The target was a bacterial guanylate kinase.

Target sequence: MTIVLVGASGSGKSTIEDYFVSNLGYAKIVSYTTRQPRAGEINGKDYWFVSNQEFGELISKGELAEYEEYSQGRFYGTSKSEYTSGNKIVVLTPNGFRQLKRNLKLSQDILTVYVDASLGNRMVRYIKRCGVDKFTYDDKNEICSRVERDFGMFLGIKDEVDFVVDSNESVLNAVNSIIGEVRKREIIKEDLSWS

Starting antibody Fv, with VH and VL each numbered sequentially: VH: EVQLQQSGVELVRAGSSVKMSCKASGYDFSSSNMNWVKQRPGQGLEWIGYNSIEFGSIAYNEKFKGKTTLTVDKSSSTAYMQLRSLTSEDSAVYFCARFPNDQDEIERTYWGQGTTLTVSS VL: DIQMTQIPSSLSASLGDRVSISCRASQDIEDELNWYQQKPDGTIKLLIYFADKLASGVPSRFSGSGSGTDYSLTISNLEQEDIATYFCQQDEIFPLTFGGGTKLEIK

A model of the two together, with the target as the first chain:
């Protein structure tokens, strides 16, 4: 079962990913990038570090499930071949997830999950980080900009994924819910193979 | 020697359109990109957008969508920016520039001299 | 959009002084930060890229530092030719955004 996680910053999606990799034998899908490695990064573990020319060849051959240019010539993307088998997990942006849906036939072997954290709690956290007594107009503009960006990025996402988990109470509860959904789908897959 | 040569001063009436040019020389234009930046008198810099000439794609700052059109002519190594429905708010110096990127180790950063646009009523 | 807050907006200092200019991003930009110098005649050049890397041909009295959301440009041993306006720019994610600028004057 391949698990695709989508969620806003602070939703716990990376902690969920780490739990599956560390405790449940899942392999993390490694992205391609055109940026240079930073200190301590390992090719094939942190990213597949490639040139712009090599990335362009991946695009022209149709080998990428999703990709995005984050800044000038700085691309990120995942290969279609990474989604074909095994217990794998990946975190994607909303745009990357939507490309994945267009570029791959999603099967019972792929579970797409939205990791949900409430807007109100996220706004309260931002205000507390600023310091309630030190809150400025610049802080307001920043928080409003973040709220609008998050809203637009994730608009409609709950209707587009296979499964929604609540991460407000605990990441472990979210993990257990995902495990339950994976197991449920594996049982359904076994039943279909008998027919 | 690398140069970005921009078109000259533009004096135009409100409501009209203008098309500025940026001619590149001294490097492989087709394997590169071109950014456009606005600077009002005495003000900061505003990124308008960029053309990824290598990949054939364009990114706009949302603020300038509908106001601007970015194009290139690979045969003449020239980038163009068209501004439409001009108002006094469009009076500024406009730069073309090649910005740093992770792939090129930065040695290939260049700015044009700027084109001054004055919009009269 | 990532907001870049640059402080101070103007600065007056003497030849030989050491000055610092602050740039704060509204979110972590992972060292994807550039510093530009605009001379009084309007010409612009790169000083620092990737937060702390000196561009070719730029004097070593310029240095960049910082990480995450907080970055700075330091000019040691200030010279007359350093009269300019200085801008930071994030290159982490589109739209690319600039700080408001710091106008440096020599007494």
């Amino acid at each position: 079962m391949t698990i695709v996680l989508v969620g806003a910053s602070g939703s716990g999606k990376s902690t969920i990913e780490d739990y599956f990799v560390s405790n449940l034998g899942y392999a993390k899908i490694v992205s391609y990038t055109t940026r240079q490695p930073r200190a301590g990064e390992i090719n094939g573990k942190d990213y597949w570090f490639v040139s712009n020319q090599e990335f362009g060849e991946l695009i022209s051959k149709g080998e990428l499930a999703e990709y995005e240019e984050y800044s000038q010539g700085r691309f990120y993307g995942t290969s279609k071949s990474e989604y074909t088998s095994g217990n794998k997990i990946v975190v994607l942006t909303p745009n990357g997830f939507r490309q994945l849906k267009r570029n791959l036939k999603l099967s019972q072997d792929i579970l797409t999950v939205y990791v949900d954290a409430s807007l109100g709690n996220r706004m309260v956290r931002y205000i507390k980080r600023c310091g309630v007594d030190k809150f400025t107009y610049d802080d307001k503009n920043e928080i409003c900009s973040r709220v609008e960006r998050d809203f637009g990025m994730f608009l409609g996402i709950k209707d587009e994924v296979d499964f929604v988990v609540d991460s407000n109470e605990s990441v472990l509860n979210a993990v257990n819910s995902i495990i339950g959904e994976v197991r449920k789908r594996e049982i359904i897959k076994e039943d279909l193979s008998w027919s | 020697e690398v140069q970005l040569q921009q078109s000259g001063v533009e004096l135009v009436r409100a409501g009209s359109s203008v098309k500025m040019s940026c001619k590149a020389s001294g490097y492989d234009f087709s394997s590169s990109n071109m950014n456009w930046v606005k600077q009002r008198p005495g003000q900061g810099l505003e990124w308008i957008g960029y053309n990824s000439i290598e990949f054939g794609s364009i990114a706009y700052n949302e603020k300038f969508k509908g106001k601007t059109t970015l194009t290139v002519d690979k045969s003449s190594s020239t980038a163009y920016m068209q501004l439409r429905s001009l108002t006094s708010e469009d009076s500024a110096v406009y730069f073309c520039a090649r910005f740093p990127n992770d792939q090129d180790e930065i040695e290939r950063t260049y700015w044009g001299q700027g084109t001054t646009l004055t919009v009269s009523s | 959009d990532i907001q870049m807050t640059q402080i101070p907006s103007s600065l007056s200092a003497s030849l030989g002084d050491r000055v610092s200019i602050s740039c704060r991003a509204s979110q972590d930009i992972e060292d994807e930060l550039n510093w530009y110098q605009q001379k009084p005649d309007g010409t612009i050049k790169l000083l620092i890229y990737f937060a702390d890397k000196l561009a070719s041909g730029v004097p070593s009295r310029f240095s960049g530092s910082g990480s995450g959301t907080d970055y700075s440009l330091t000019i040691s041993n200030l010279e007359q030719e350093d009269i300019a306006t200085y801008f930071c720019q994030q290159d982490e994610i589109f739209p690319l955004t600039f700080g408001g600028g710091t106008k440096l004057e020599i007494k």

Every structure and every effect on binding described here came from computation, not experiment.

The first variant carried VH Phe55Trp, and modeling suggested that binding was about unchanged. In CDR-H2, Phe55 rested against target Asn52 and Phe75. The larger indole kept both contacts and also reached target Gly56, but the extra surface brought no evident gain. The starting design remained the parent.

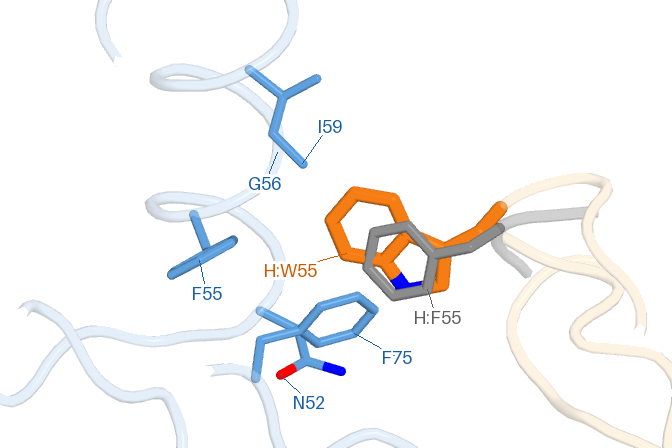
VH Phe55Trp, with the old side chain in gray, the new one in orange, and target Asn52, Gly56, Ile59 and Phe75 in blue. These views use one predicted model apiece and draw its polar contacts as dashes; the discussion ignores those that don't recur across predictions.

Pairing VH Tyr50Arg with VH Glu54Asn weakened predicted binding. Tyr50 had hydrogen-bonded to target Glu69 and lain against it and Gln72, whereas Glu54 only grazed target Asn52. Arginine could in principle pair with Glu69, but the variant could not be placed reliably, leaving each swap's role unresolved.

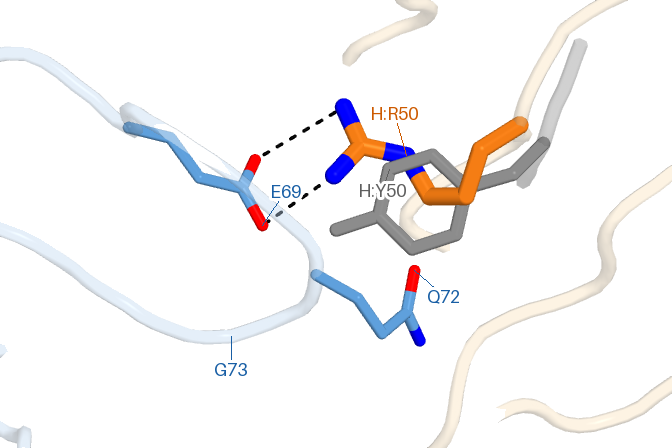
VH Tyr50Arg beside target Glu69, Gln72 and Gly73.

VH Phe99Glu was expected to weaken binding greatly. This CDR-H3 ring had lain against target Gln72. No dependable structure emerged for the variant, though the cost of partly burying a charge was a plausible cause.

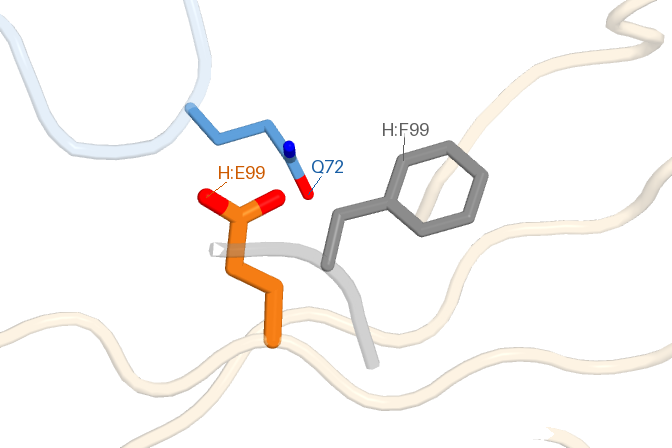
VH Phe99Glu near target Gln72, with the variant laid onto the parent's pose.

VL Glu32Asp was likely neutral for binding. The shorter CDR-L1 acid kept the salt bridges to target Arg38 and Arg74. Its packing against Arg74 disappeared, as did a backbone hydrogen bond from VL Asp91 to that arginine, apparently at little cost.

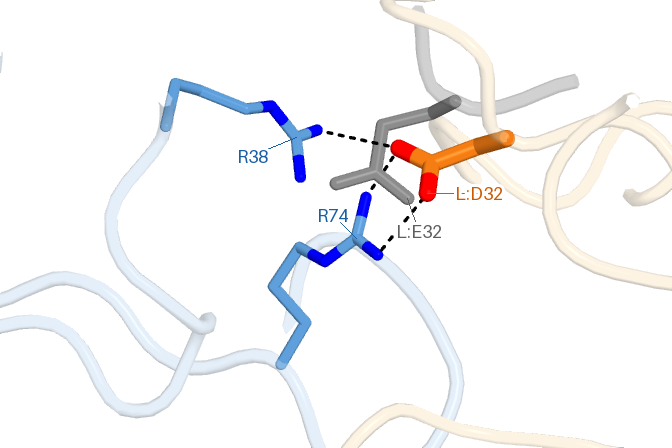
VL Glu32Asp with target Arg38 and Arg74.

The variant with VH Phe55Thr and VL Phe50Trp was predicted to bind more loosely than the parent. The original rings had contacted target Asn52 and Phe75 from VH, and target Arg38 from VL. Threonine offered less packing surface and tryptophan needed more room, but without a trustworthy pose neither could be blamed.

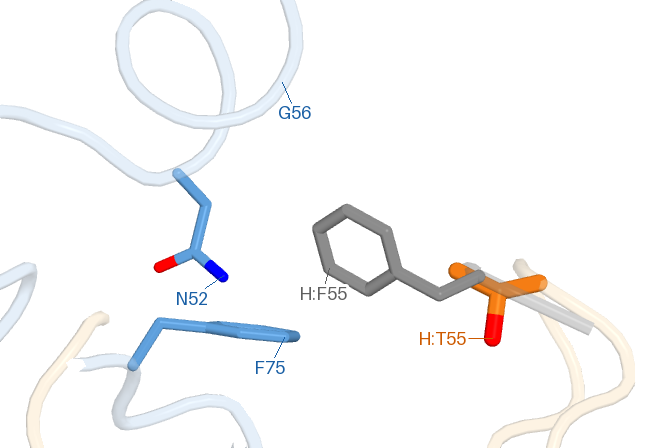
VH Phe55Thr near target Asn52, Gly56 and Phe75.

VH Gln103Asn and VL Glu32Val together hardly moved computed binding. Gln103 had touched target Ser51 and Asn52 and hydrogen-bonded to the latter's backbone, while asparagine bonded to the backbone of target Thr34. Valine gave up the salt bridges to target Arg38 and Arg74. Either these contributed little, or changes such as new packing between VH Asp102 and target Gln36 compensated.

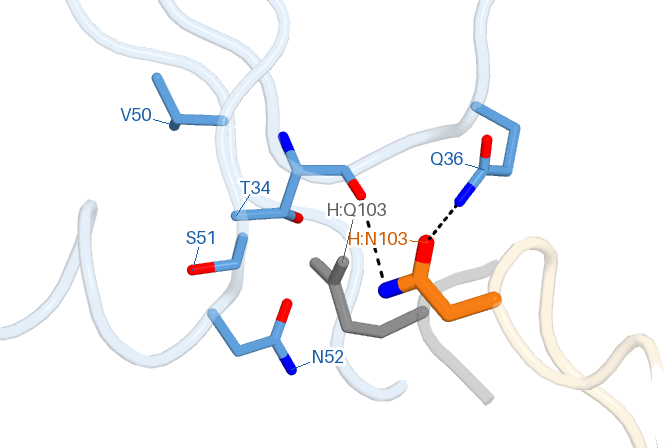
VH Gln103Asn among target Thr34, Gln36, Ser51 and Asn52.

For VH Phe99Leu, the modeled complex suggested tighter binding. Leucine only brushed target Gln72, where the ring had packed, and VL Glu32 lost its packing against target Arg74. The contacts therefore did not explain the gain, although leucine, unlike glutamate, kept the site nonpolar. This variant became the parent.

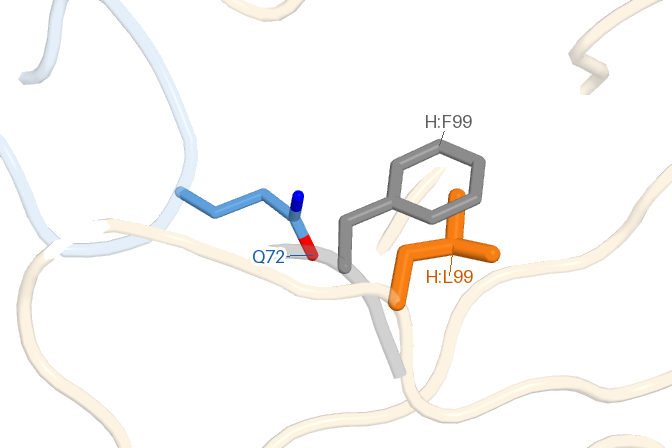
VH Phe99Leu beside target Gln72.

VH Tyr50Phe weakened predicted binding. The ring still met target Gln72, but lost its packing on target Glu69 and its hydrogen bonds to Glu69 and the Gly73 backbone. Because the swap removed only a hydroxyl, it suggested that this group anchored CDR-H2 to a polar stretch of the target.

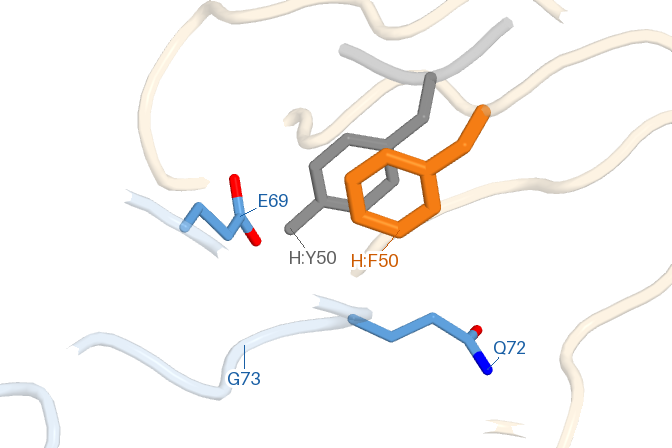
VH Tyr50Phe with target Glu69, Gln72 and Gly73.

VL Ile93Gly was expected to leave binding much as it was. In CDR-L3, isoleucine had leaned on target Tyr70, whereas glycine made only glancing contact with Tyr70, Ser71 and Arg74. The side chain thus seemed dispensable despite lying at the interface.

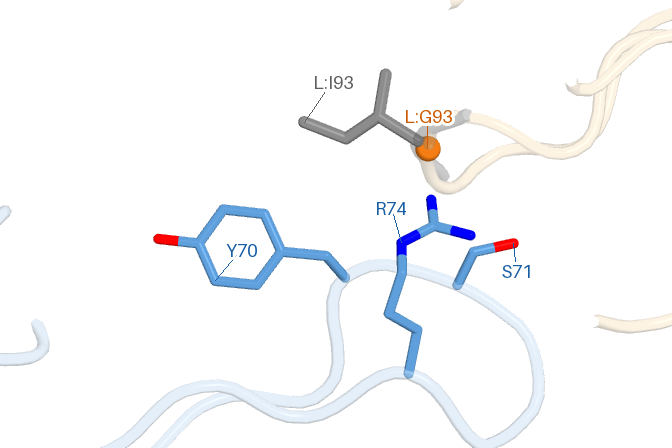
VL Ile93Gly near target Tyr70, Ser71 and Arg74.

VL Phe94Asn was predicted to be detrimental to binding. Phenylalanine had stretched along target residues Glu69 through Gln72. Asparagine preserved the main-chain hydrogen bond with target Tyr70 but packed only against Ser71. Several VH contacts also shifted, and new hydrogen bonds to target Gln36 and Gln72 apparently could not replace the ring's broad coverage.

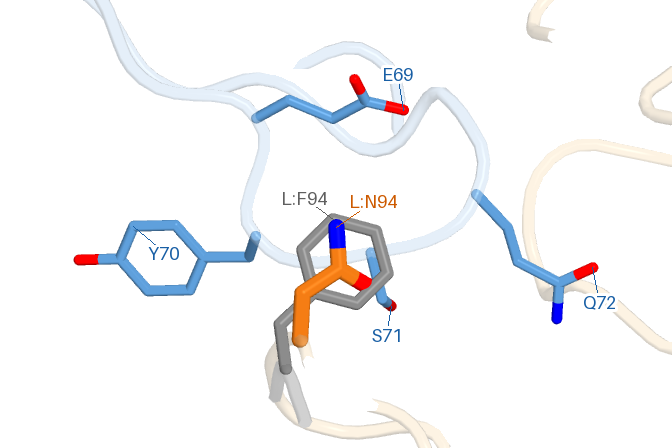
VL Phe94Asn alongside target Glu69, Tyr70, Ser71 and Gln72.

With VH Ser52Asn and VH Asp102Glu, binding was computed to be tighter than the parent's. Both original side chains had made only marginal contact. VH Asn52 now hydrogen-bonded to target Glu69, while VH Glu102 packed against target Arg35, bonded to the Gln36 backbone and formed a salt bridge with Arg38. Elsewhere, VH Phe55 reached target Gly56 and VL Ser26 bonded to target Glu142. Longer reach plausibly helped, though neither swap was tested alone. Both passed into the new parent.

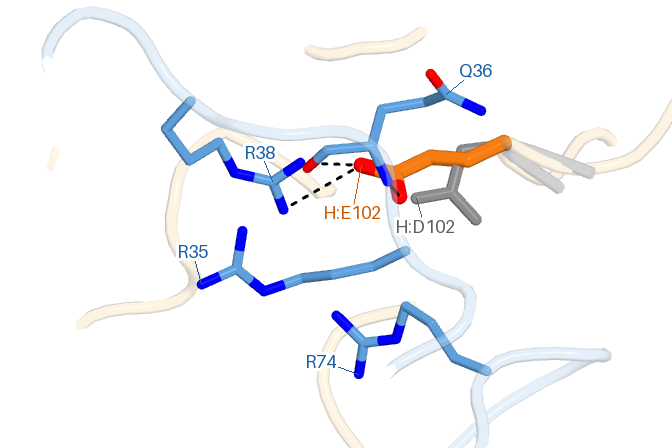
VH Asp102Glu among target Arg35, Gln36, Arg38 and Arg74.

Next came VL Ile93Asp with VL Phe94Tyr, which severely impaired predicted binding. The parent residues had covered target Glu69 through Gln72, and the variant had no reliable placement. Since glycine had been tolerated at VL position 93, the added charge or hydroxyl seemed a likelier cause than the loss of isoleucine.

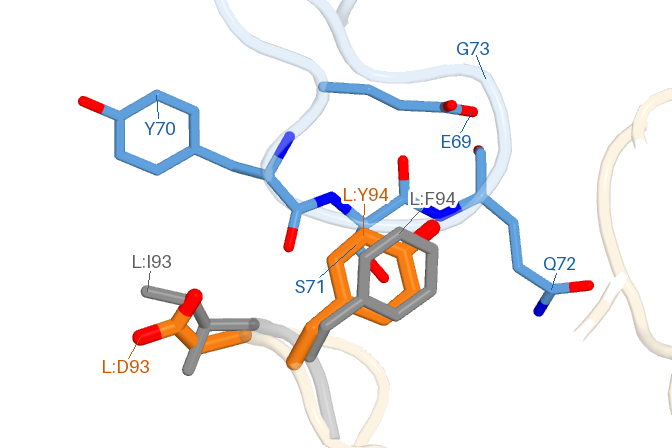
VL Ile93Asp and Phe94Tyr near target Glu69 through Gly73, with the variant laid onto the parent's pose.

Modeling suggested that VL Glu32Tyr with VL Glu92Tyr tightened binding. Glu32 had formed salt bridges with target Arg38 and Arg74, and Glu92 with Arg74. Tyr32 instead hydrogen-bonded to Arg38 and lay against Arg74, while Tyr92 kept the backbone hydrogen bond to Arg74. VL Glu30 also lost its bridge to Arg38. Tyrosine can engage arginine without the cost of stripping water from a carboxylate, which may have favored the pair. Both swaps were carried forward.

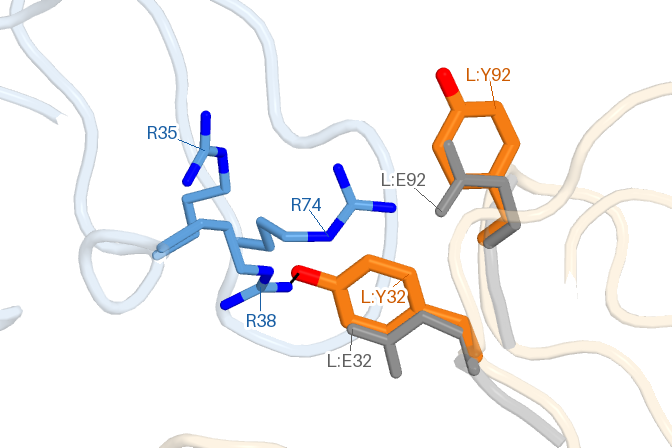
VL Glu32Tyr and Glu92Tyr with target Arg35, Arg38 and Arg74.

VH Tyr50Trp plus VH Asn101Pro greatly weakened modeled binding. Tryptophan still contacted target Glu69 and Gln72 but lacked tyrosine's hydrogen bonds to Glu69 and Gly73. Proline scarcely reached Gln72, against which Asn101 had packed, and may also have constrained CDR-H3. Their separate costs remained unknown.

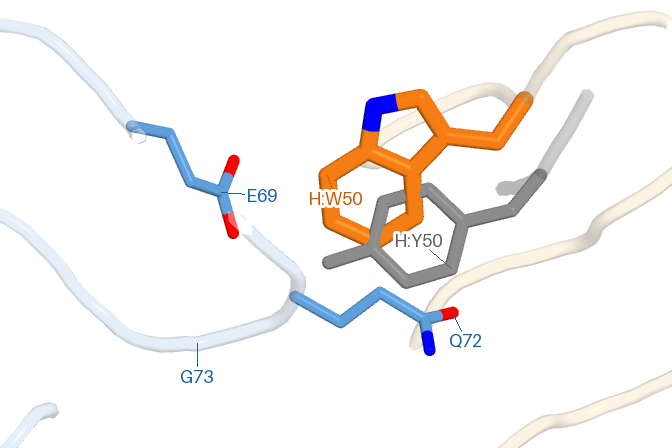
VH Tyr50Trp beside target Glu69, Gln72 and Gly73.

VH Asn101Asp with the reversion VL Tyr92Glu was expected to weaken binding. Aspartate kept the packing against target Gln72, glutamate restored the salt bridge to target Arg74, and VL Asp91 gained a backbone bond to that arginine. These contacts did not account for the decline, although desolvating either added acid might have.

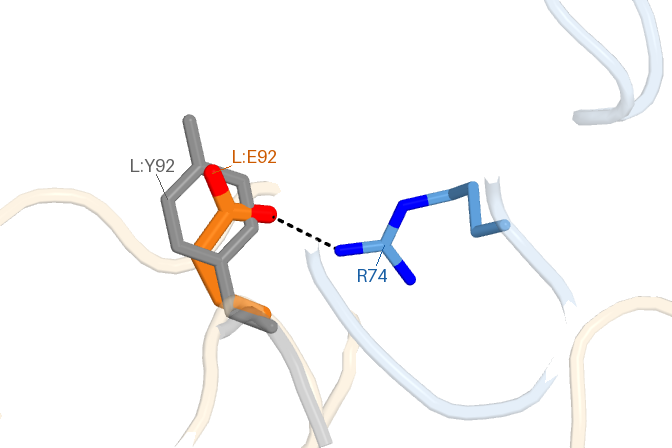
VL Tyr92Glu next to target Arg74.

VH Tyr50Met with VL Asp91Phe was computed to be detrimental to binding. Methionine retained only the contact with target Gln72. Phenylalanine kept the backbone bond to target Ser71 but lost aspartate's side-chain bonds to Ser71 and Gln72, and VH Asn35 also lost its bond to Gln72. Despite new CDR-H3 contacts, the pair appeared to disrupt a useful polar network.

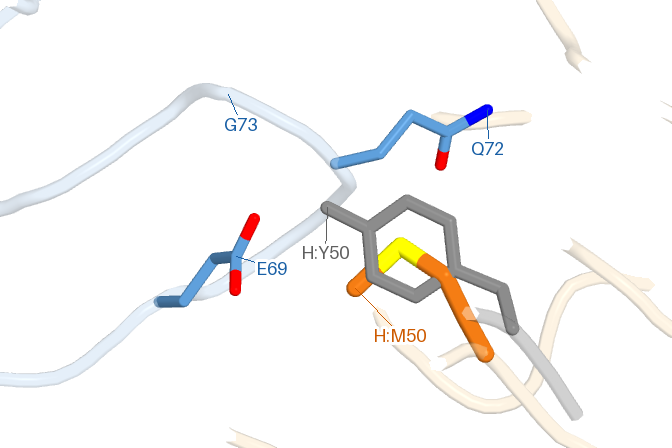
VH Tyr50Met near target Glu69, Gln72 and Gly73.

VH Leu99Tyr was about indistinguishable from the parent in predicted binding. The ring restored packing against target Gln72, and neighboring CDR-H3 residues gained contacts with target Gly73 and Asn52. However, VH Tyr50 lost its hold on Gln72 and Gly73, and VH Pro100 its backbone bond to Gln72. The changes may have canceled out, and leucine was retained.

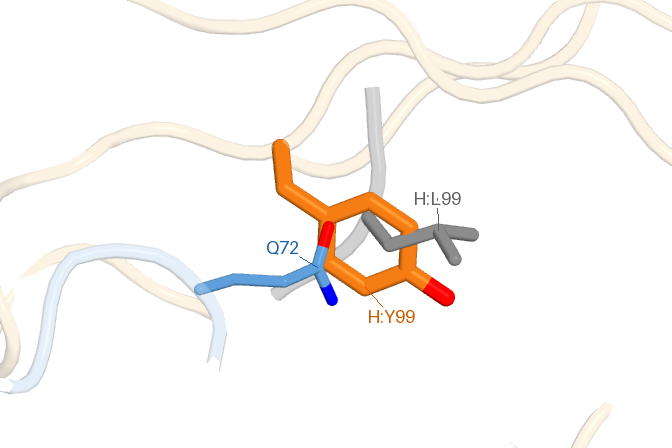
VH Leu99Tyr beside target Gln72, with the parent laid onto the variant's pose.

The best design combined VH Ser52Asn, Phe99Leu and Asp102Glu with VL Glu32Tyr and Glu92Tyr. It was predicted to bind far better than the starting design, with moderate confidence in the modeled interface.

Final sequence: VH: EVQLQQSGVELVRAGSSVKMSCKASGYDFSSSNMNWVKQRPGQGLEWIGYNNIEFGSIAYNEKFKGKTTLTVDKSSSTAYMQLRSLTSEDSAVYFCARLPNEQDEIERTYWGQGTTLTVSS VL: DIQMTQIPSSLSASLGDRVSISCRASQDIEDYLNWYQQKPDGTIKLLIYFADKLASGVPSRFSGSGSGTDYSLTISNLEQEDIATYFCQQDYIFPLTFGGGTKLEIK

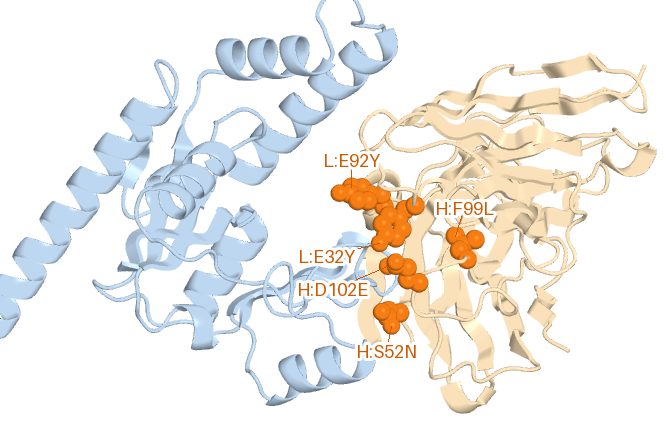
The final complex, with the target in pale blue, the binder in pale orange, and side chains that differ from the start as orange spheres.

Overall, the predictions favored a binder that held target Glu69 through Gly73 with both aromatic packing and hydrogen bonds. The clearest preferences were tyrosine, with its hydroxyl, at VH 50 and phenylalanine at VL 94, while VH Asn35 and VL Asp91 supplied further polar contacts. VH 99 suited an uncharged residue, with leucine ahead of phenylalanine and tyrosine comparable to leucine in a later parent. Two gains were supported only as pairs: VH Asn52 and Glu102, reaching target Glu69 and the Arg35 to Arg38 loop, and VL Tyr32 and Tyr92, facing target Arg38 and Arg74. VH 55 tolerated tryptophan, and VL 93 glycine.

The predictions argued against replacing VH Tyr50, putting an acid at VH 99, shrinking VL Phe94 to asparagine, or combining VL Asp93 with Tyr94. Nor did they favor matching every target arginine with an acid, since extra salt bridges did not reliably improve modeled binding.